# Mutating an antibody Fv at its interface with SdhE

The target was FAD assembly factor SdhE from Alphaproteobacteria.

Target sequence: MNATNALEIRRKRLMFRSAYRGMKELDLVIGAFSQAYVQGFDADALREYEAILDVPDSDLMDWLCGRSPVPAAMDTPTMRLLMNFDYVKTLR

Starting Fv, numbered sequentially along each chain: VH: EVQLVESGGGLVQPGGSLRLSCAASGYTFTTSLQHWVRQAPGKGLEWVGMIYPYNSDTRFNPNFKDRFTISADTSKNTAYLQMNSLRAEDTAVYYCATGTIELPAILYWGQGTLVTVSS VL: DIQMTQSPSSLSASVGDRVTITCKSSQSNSIYGNSELFRAWYQQKPGKAPKLLIYWADTLESGVPSRFSGSGSGTDFTLTISSLQPEDFATYYCQQYDDGTWTFGQGTKVEIK

A model of the two together, with the target as the first chain:
Amino acid sequence: MNATNALEIRRKRLMFRSAYRGMKELDLVIGAFSQAYVQGFDADALREYEAILDVPDSDLMDWLCGRSPVPAAMDTPTMRLLMNFDYVKTLR
Amino acid sequence: EVQLVESGGGLVQPGGSLRLSCAASGYTFTTSLQHWVRQAPGKGLEWVGMIYPYNSDTRFNPNFKDRFTISADTSKNTAYLQMNSLRAEDTAVYYCATGTIELPAILYWGQGTLVTVSS
Amino acid sequence: DIQMTQSPSSLSASVGDRVTITCKSSQSNSIYGNSELFRAWYQQKPGKAPKLLIYWADTLESGVPSRFSGSGSGTDFTLTISSLQPEDFATYYCQQYDDGTWTFGQGTKVEIK
């Protein structure tokens, strides 16, 4: 019960963090991704995703646009899912 | 222990300008959303706009057509609402309020400051 | 631009009554930044600042009594007070976040009968 409730609380927090990052283009892209996937994330995926959301906007944007490679430390299943999201592929 | 204290309200003539200040304490100002919300006498709440001091991202209710600007001074933990070309319909209590980037809600509210626009 | 319409605009009720307030958002087809989770309810008493009751559509803020509940889907969502108490006579506002805009409903005044 408490573990399930904690997981759902984390999903809700990450949903809003995805919808508002303070940069309009990232709001749209990351917001759309979260609408499609975050409600289905397990604990491991949520942990990986929170790490992605902690990345500075300029670095994250460079990865999404293909101007810089994703660092090996960030090359997680969740990061690969984001990089293969249809909207993100249009940025490259 | 969150405190938000508005100041700068008062009587102003139509066409005038006024700057409201919101002094914040008890939370991390730089990484919190700073909102302005107004309420005309006997009327409902109207969101004016917000600033995210971390990156200066500023969003506005479209109804305020470039007459109002929002800024923040992180060294003073203070947000500002600059109001220009004031009209009688801008008469309201102006609240400053704060939220986080983790919740789709406005958490803590100041006591409000009254702005009266009257000839 | 998103508009929020509350109904009723006012109501009279007695202590112990069940009260339901409905909020309807004008539908936006923006699939980016719009979510049913991004909804909140506020209580405001005369001469006071609003107080957050509910966020994430159905989560009670700390210290809010369990007689308050939120629900809804799509464009329609509700605040329910299961058994009205004397301290609940106030004005209630819904609010939605969508794509950079925070929008309040017009308010619902709950008065003693």

All structures here were modeled, and the effects on binding are estimates that no experiment has tested.

## CDR-H3 and the light chain along the Phe16 helix

The first variant combined heavy-chain E102A with light-chain S35Y. Glu102 had formed a salt bridge with target Arg13 and rested against target Arg17, while Ser35 had grazed target Gln35. Predicted affinity was far lower than for the starting design, which remained the reference (the best design so far). No reliable binding pose emerged. Losing an acid beside two arginines was a plausible cause, but the bulky tyrosine could also have contributed.

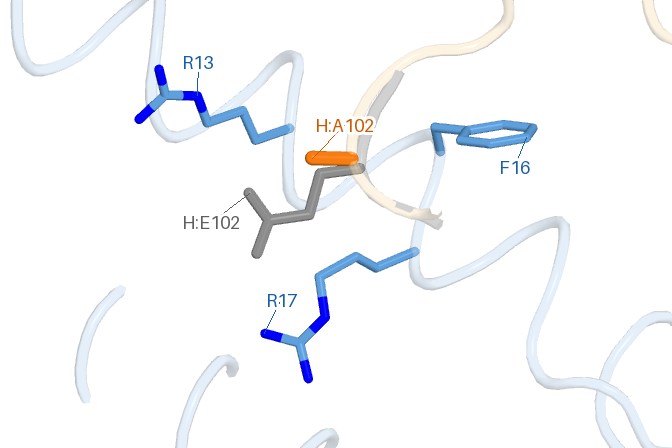
Heavy-chain E102A near target Arg13, Phe16 and Arg17, with the old side chain gray, the new one orange and target residues blue. In every panel, a dashed line is a polar contact in that particular model; the text goes by what most predictions agree on, which may be fewer bonds.

Heavy-chain L103I came next, with light-chain Y97R. Leu103 had only brushed target Phe16, whereas Tyr97 had packed against it. The variant greatly underperformed in silico and could not be placed confidently on the target. Charged arginine was probably a poor substitute for an aromatic ring beside Phe16, though its effect was not isolated.

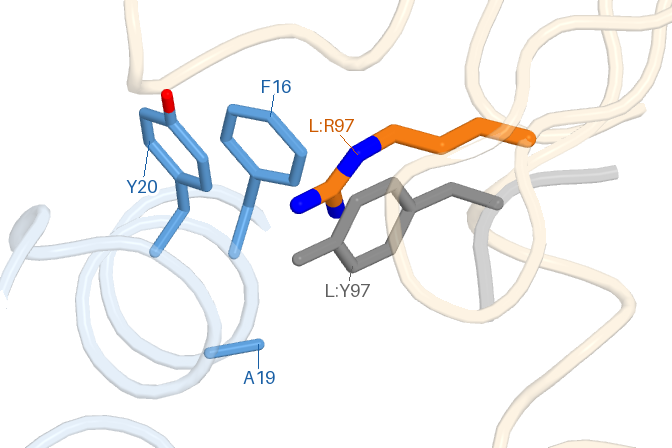
Light-chain Y97R with target Phe16, Ala19 and Tyr20.

## CDR-H2 and the Tyr20 loop

Heavy-chain N55V was paired with light-chain T101L. Asn55 had hydrogen-bonded to the backbone of target Gly22, and Thr101 had made no consistent target contact. This pair outperformed the reference in silico, and both mutations were carried forward. Val55 lay against Gly22, while light-chain Leu101 still had no regular partner. Glycine leaves its backbone accessible, so a compact nonpolar group may have fitted well there, but an indirect contribution from Leu101 remained possible.

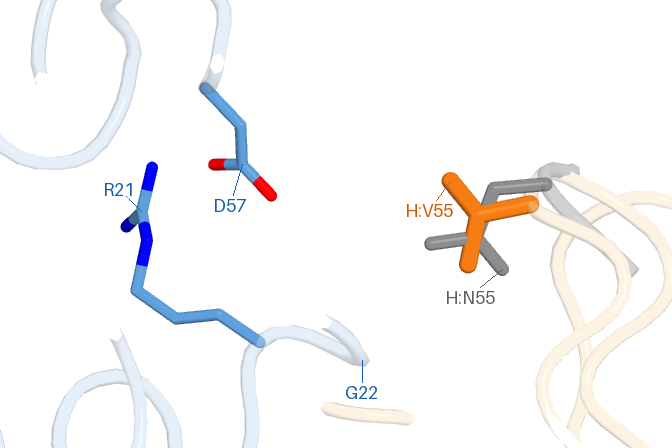
Heavy-chain N55V with the target's Arg21, Gly22 and Asp57.

On that background came heavy-chain Y52F and D57L. Tyr52 had leaned on target Tyr20, and Asp57 had hydrogen-bonded to that tyrosine while touching target Gly22. Predicted affinity fell sharply, and the model offered no dependable pose. Leucine's side chain cannot accept a hydrogen bond, which suggested that Tyr20 needed its polar partner, although the missing hydroxyl at position 52 may also have mattered.

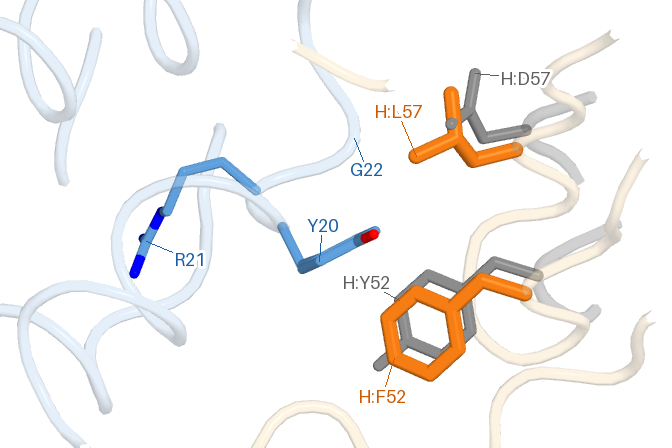
Heavy-chain D57L and Y52F with target Tyr20, Arg21 and Gly22.

## The light chain near Lys12 and Gln35

Light-chain N34D and D58E altered an asparagine that had made a backbone hydrogen bond with target Gln35 and an aspartate salt-bridged to target Lys12. The result was lower predicted affinity. In a shifted pose, Asp34 sat near the similarly charged target Glu8, and Glu58 merely skimmed target Asn5. The heavy chain gained some contacts, but its Met50 and Asp57 lost hold of target Tyr20. Charge repulsion and the missing salt bridge were both likely costs: keeping a charge does not guarantee keeping its geometry.

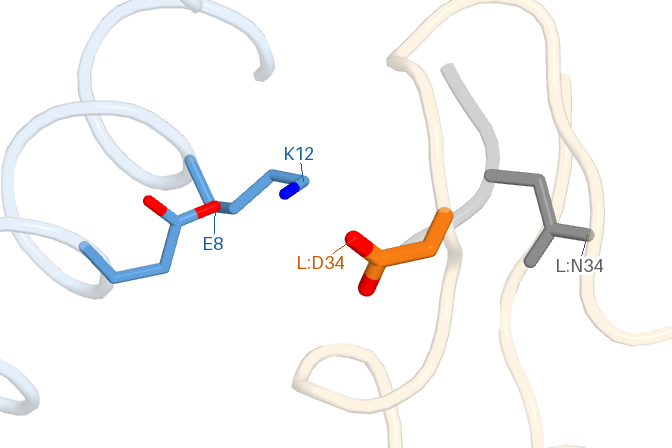
Light-chain N34D with target Glu8 and Lys12, the old binder overlaid on the new pose.

Light-chain N34D was also tried with light-chain S35N. In the reference, Asn34 had its bond to target Gln35, and Ser35 had no persistent contact. In silico, this variant underperformed by a wide margin. Asp34 made a backbone hydrogen bond with target Lys12, Asn35 found no steady partner, and heavy-chain Asp57 again left target Tyr20 and Gly22 as the pose moved. Similar shifts in both variants pointed to N34D, without proving it responsible.

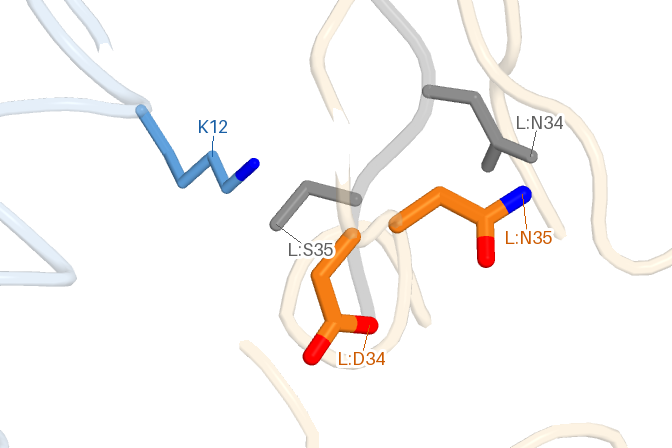
Light-chain N34D and S35N with target Lys12, the old binder overlaid on the new pose.

## Loop shape in CDR-H2, CDR-H3 and CDR-L1

Heavy-chain V55L and L103I changed the valine resting on target Gly22 and the leucine at the edge of target Phe16. Predicted affinity was much lower, with no trustworthy pose. Leucine may have been too long at position 55. Alternatively, beta-branched isoleucine may have disturbed CDR-H3, since the earlier L103I variant had fared similarly.

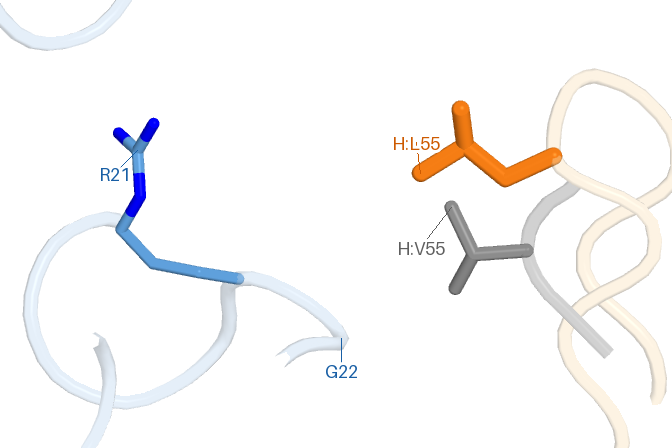
Heavy-chain V55L with target Arg21 and Gly22.

Light-chain I31P, tested alone, replaced a CDR-L1 residue with no stable target contact. It underperformed the reference severely in silico, and its binding pose was uncertain. Proline restricts the backbone and could have altered the loop in this background, but direct contacts did not explain the result.

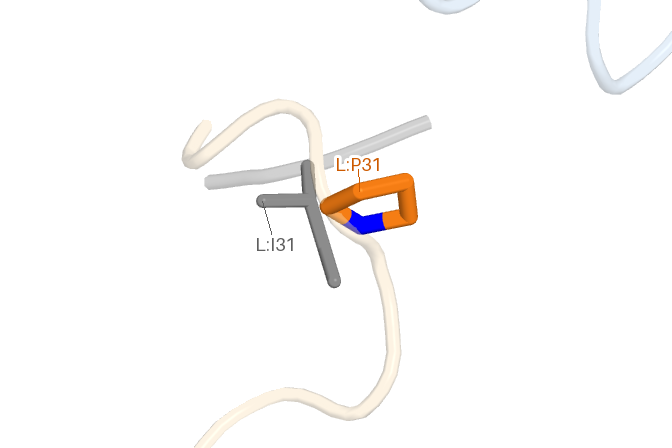
Light-chain I31P, with no target residue near enough to be drawn.

The next variant carried heavy-chain Y52L and L103F. Tyr52 had packed against target Tyr20, and Leu103 had lightly touched target Phe16. Predicted affinity came out lower. Both replacements kept those contacts, but heavy-chain Met50 lost Tyr20 and light-chain Trp102 lost Phe16. The altered shapes seemed to loosen the neighboring packing around the target's rings.

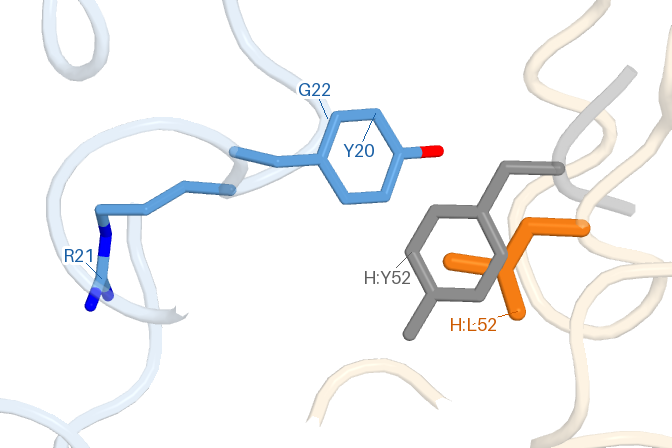
Heavy-chain Y52L with target Tyr20, Arg21 and Gly22.

## Around Met15, Tyr20 and Asp27

Heavy-chain I101L was combined with light-chain L37Y. Ile101 had contacted target Tyr20, while Leu37 had lain against target Lys12 and Met15. Predicted affinity dropped far below that of the reference. Heavy-chain Leu101 still met Tyr20. Tyr37 kept Met15 but traded Lys12 for packing and a hydrogen bond with target Gln39. Elsewhere, light-chain Asp99 lost its salt bridge to target Lys24, and heavy-chain Glu102 no longer packed against target Arg17. The new hydrogen bond apparently could not offset these losses.

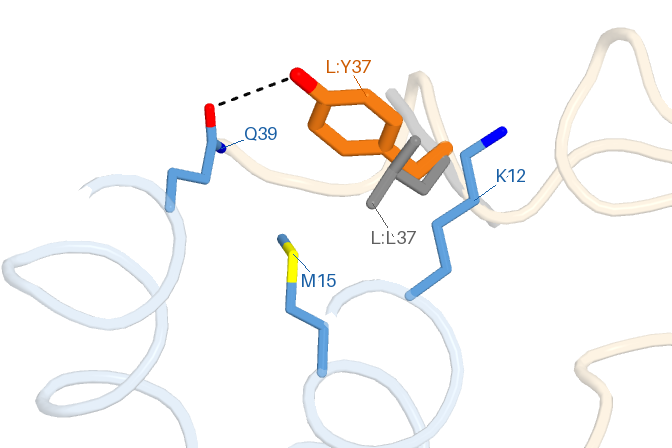
Light-chain L37Y with target Lys12, Met15 and Gln39.

Heavy-chain I101R, on its own, replaced the same isoleucine beside target Tyr20. Predicted affinity was higher, and this variant became the reference. Arg101 retained the Tyr20 packing and hydrogen-bonded to the backbones of target Arg17 and Tyr20, while heavy-chain Leu33 gained contact with target Phe16. Arginine has a nonpolar stem and a tip suited to backbone carbonyls. Those interactions probably outweighed its closeness to positively charged Arg17, as well as a new approach of heavy-chain Glu102 to target Glu50.

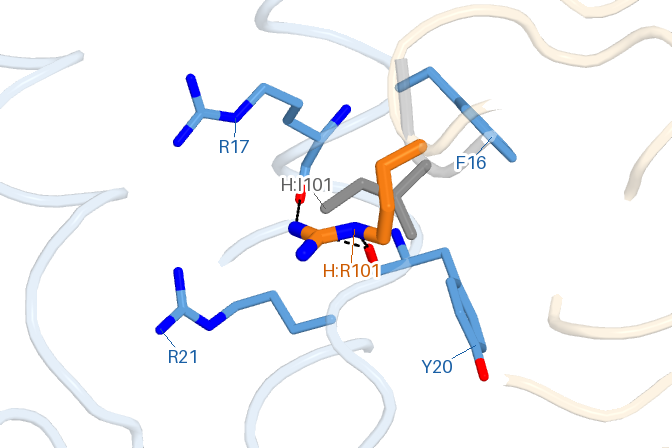
Heavy-chain I101R with target Phe16, Arg17, Tyr20 and Arg21.

Heavy-chain R59E and light-chain S35H followed. Arg59 had formed a salt bridge with target Asp27 and stretched along target Tyr20 and Lys24, and Ser35 had just reached target Gln35. The pair underperformed in silico. Glu59 only grazed Tyr20 and Lys24, and His35 remained marginal at Gln35. The charge reversal was the likelier cause, as it removed the salt bridge and most of that packing.

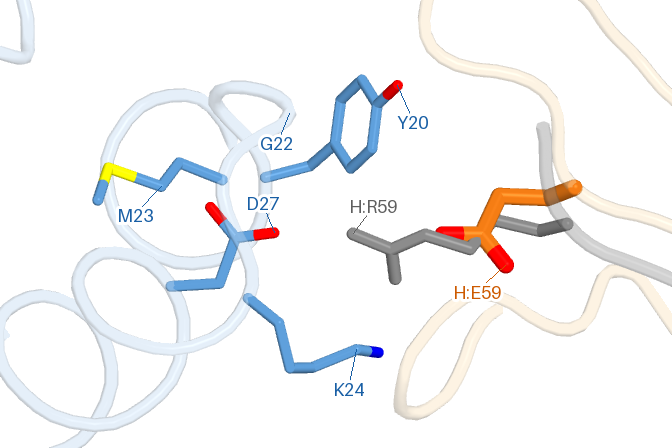
Heavy-chain R59E with target Tyr20, Gly22, Met23, Lys24 and Asp27.

## The side chains surrounding Phe16

Light-chain F38L and W56Y made two aromatic residues smaller. Phe38 had covered target Met15, Phe16 and Ala19, and Trp56 had covered target Ile9, Lys12 and Arg13. Predicted affinity was lower than for the reference. Leu38 retained only Phe16, while Tyr56 lost Ile9 but hydrogen-bonded to the Arg13 backbone. Heavy-chain Glu102 also lost a salt bridge to target Arg17. Reduced coverage of the helix plausibly cost more than the added bond returned.

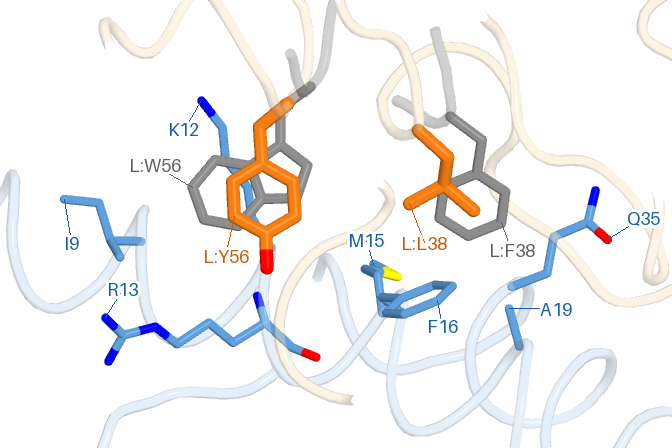
Light-chain W56Y and F38L with target Ile9, Lys12, Arg13, Met15, Phe16 and Ala19.

Light-chain S30W and Y97V changed a serine with no regular target contact and the tyrosine against target Phe16. This variant underperformed heavily in silico. Trp30 found no lasting partner and Val97 still touched Phe16, but heavy-chain Leu33 lost Phe16 and heavy-chain Arg101 lost target Tyr20. Together with Y97R, this suggested that the ring helped support neighboring contacts, although neither mutation was tested alone.

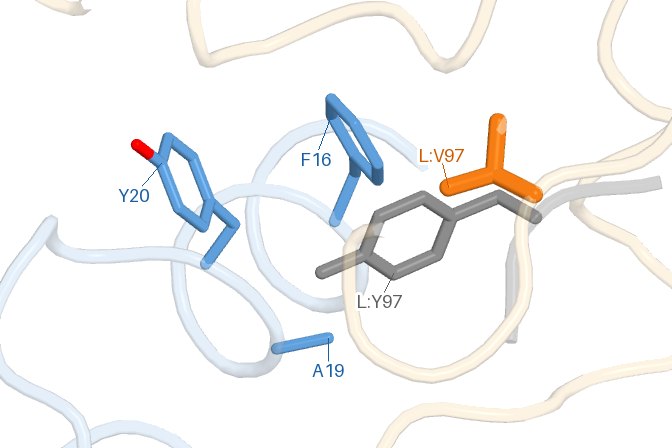
Light-chain Y97V with target Phe16, Ala19 and Tyr20.

Heavy-chain P104A was tried with light-chain I31P. Pro104 had rested on target Phe16, and Ile31 now faintly touched target Gln35. The combination outperformed the reference in silico, and both mutations were kept. Ala104 held the Phe16 contact, while Pro31 had no consistent partner. Light-chain Ser35 gained a hydrogen bond to Gln35. Heavy-chain Arg101 gained a backbone-to-backbone bond with target Arg17 but stopped packing against target Tyr20, and heavy-chain Glu102 lost both its Arg17 salt bridge and its proximity to target Glu50.

Removing a proline may have let CDR-H3 settle differently. However, P104A was never isolated, and I31P alone had sharply lowered predicted affinity before I101R was present, so the effect of Pro31 seemed to depend on context.

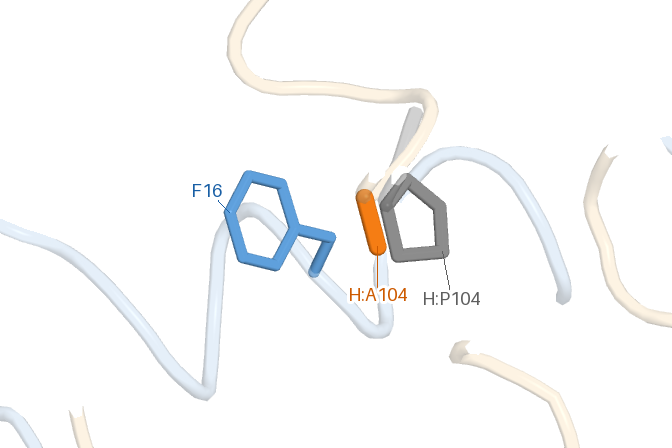
Heavy-chain P104A with target Phe16.

## The whole interface

The best design carried heavy-chain N55V, I101R and P104A with light-chain I31P and T101L. Its interface was modeled confidently, and its predicted affinity was far higher than at the start.

Final sequence: VH: EVQLVESGGGLVQPGGSLRLSCAASGYTFTTSLQHWVRQAPGKGLEWVGMIYPYVSDTRFNPNFKDRFTISADTSKNTAYLQMNSLRAEDTAVYYCATGTRELAAILYWGQGTLVTVSS VL: DIQMTQSPSSLSASVGDRVTITCKSSQSNSPYGNSELFRAWYQQKPGKAPKLLIYWADTLESGVPSRFSGSGSGTDFTLTISSLQPEDFATYYCQQYDDGLWTFGQGTKVEIK

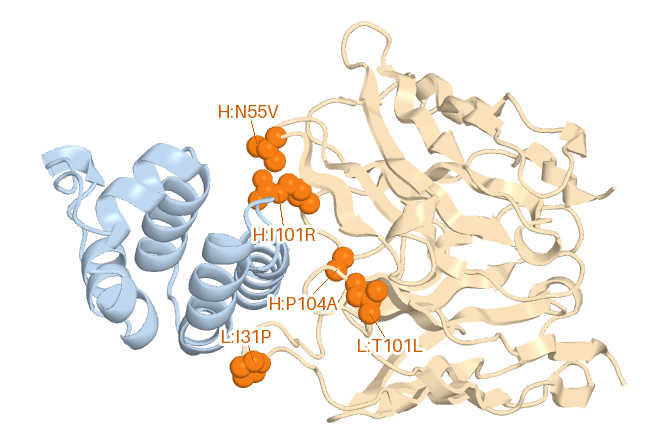
The final complex, with the target pale blue, the binder pale orange and side chains that differ from the start as orange spheres.

The predictions favored a binder that enclosed target Phe16 and Tyr20. Light-chain Phe38, Tyr97 and Trp102 supplied aromatic packing around Phe16, joined by a small heavy-chain Ala104, while heavy-chain Leu33, Met50 and Tyr52 met Tyr20. Light-chain Leu37 and Trp56 extended the nonpolar cover along the helix. Toward the target loop, the preferred heavy-chain residues were a compact valine at 55, a hydrogen-bonding aspartate at 57 and an arginine at 101 reaching the target backbone.

They also favored complementary charges: heavy-chain Glu102 with target Arg13, heavy-chain Arg59 with target Asp27, and light-chain Asp58 with target Lys12. Variants that broke these pairs, shrank the interface aromatics, put an acid at light-chain 34 or replaced heavy-chain Leu103 had lower predicted affinity, although each of these cautions rested on paired mutations.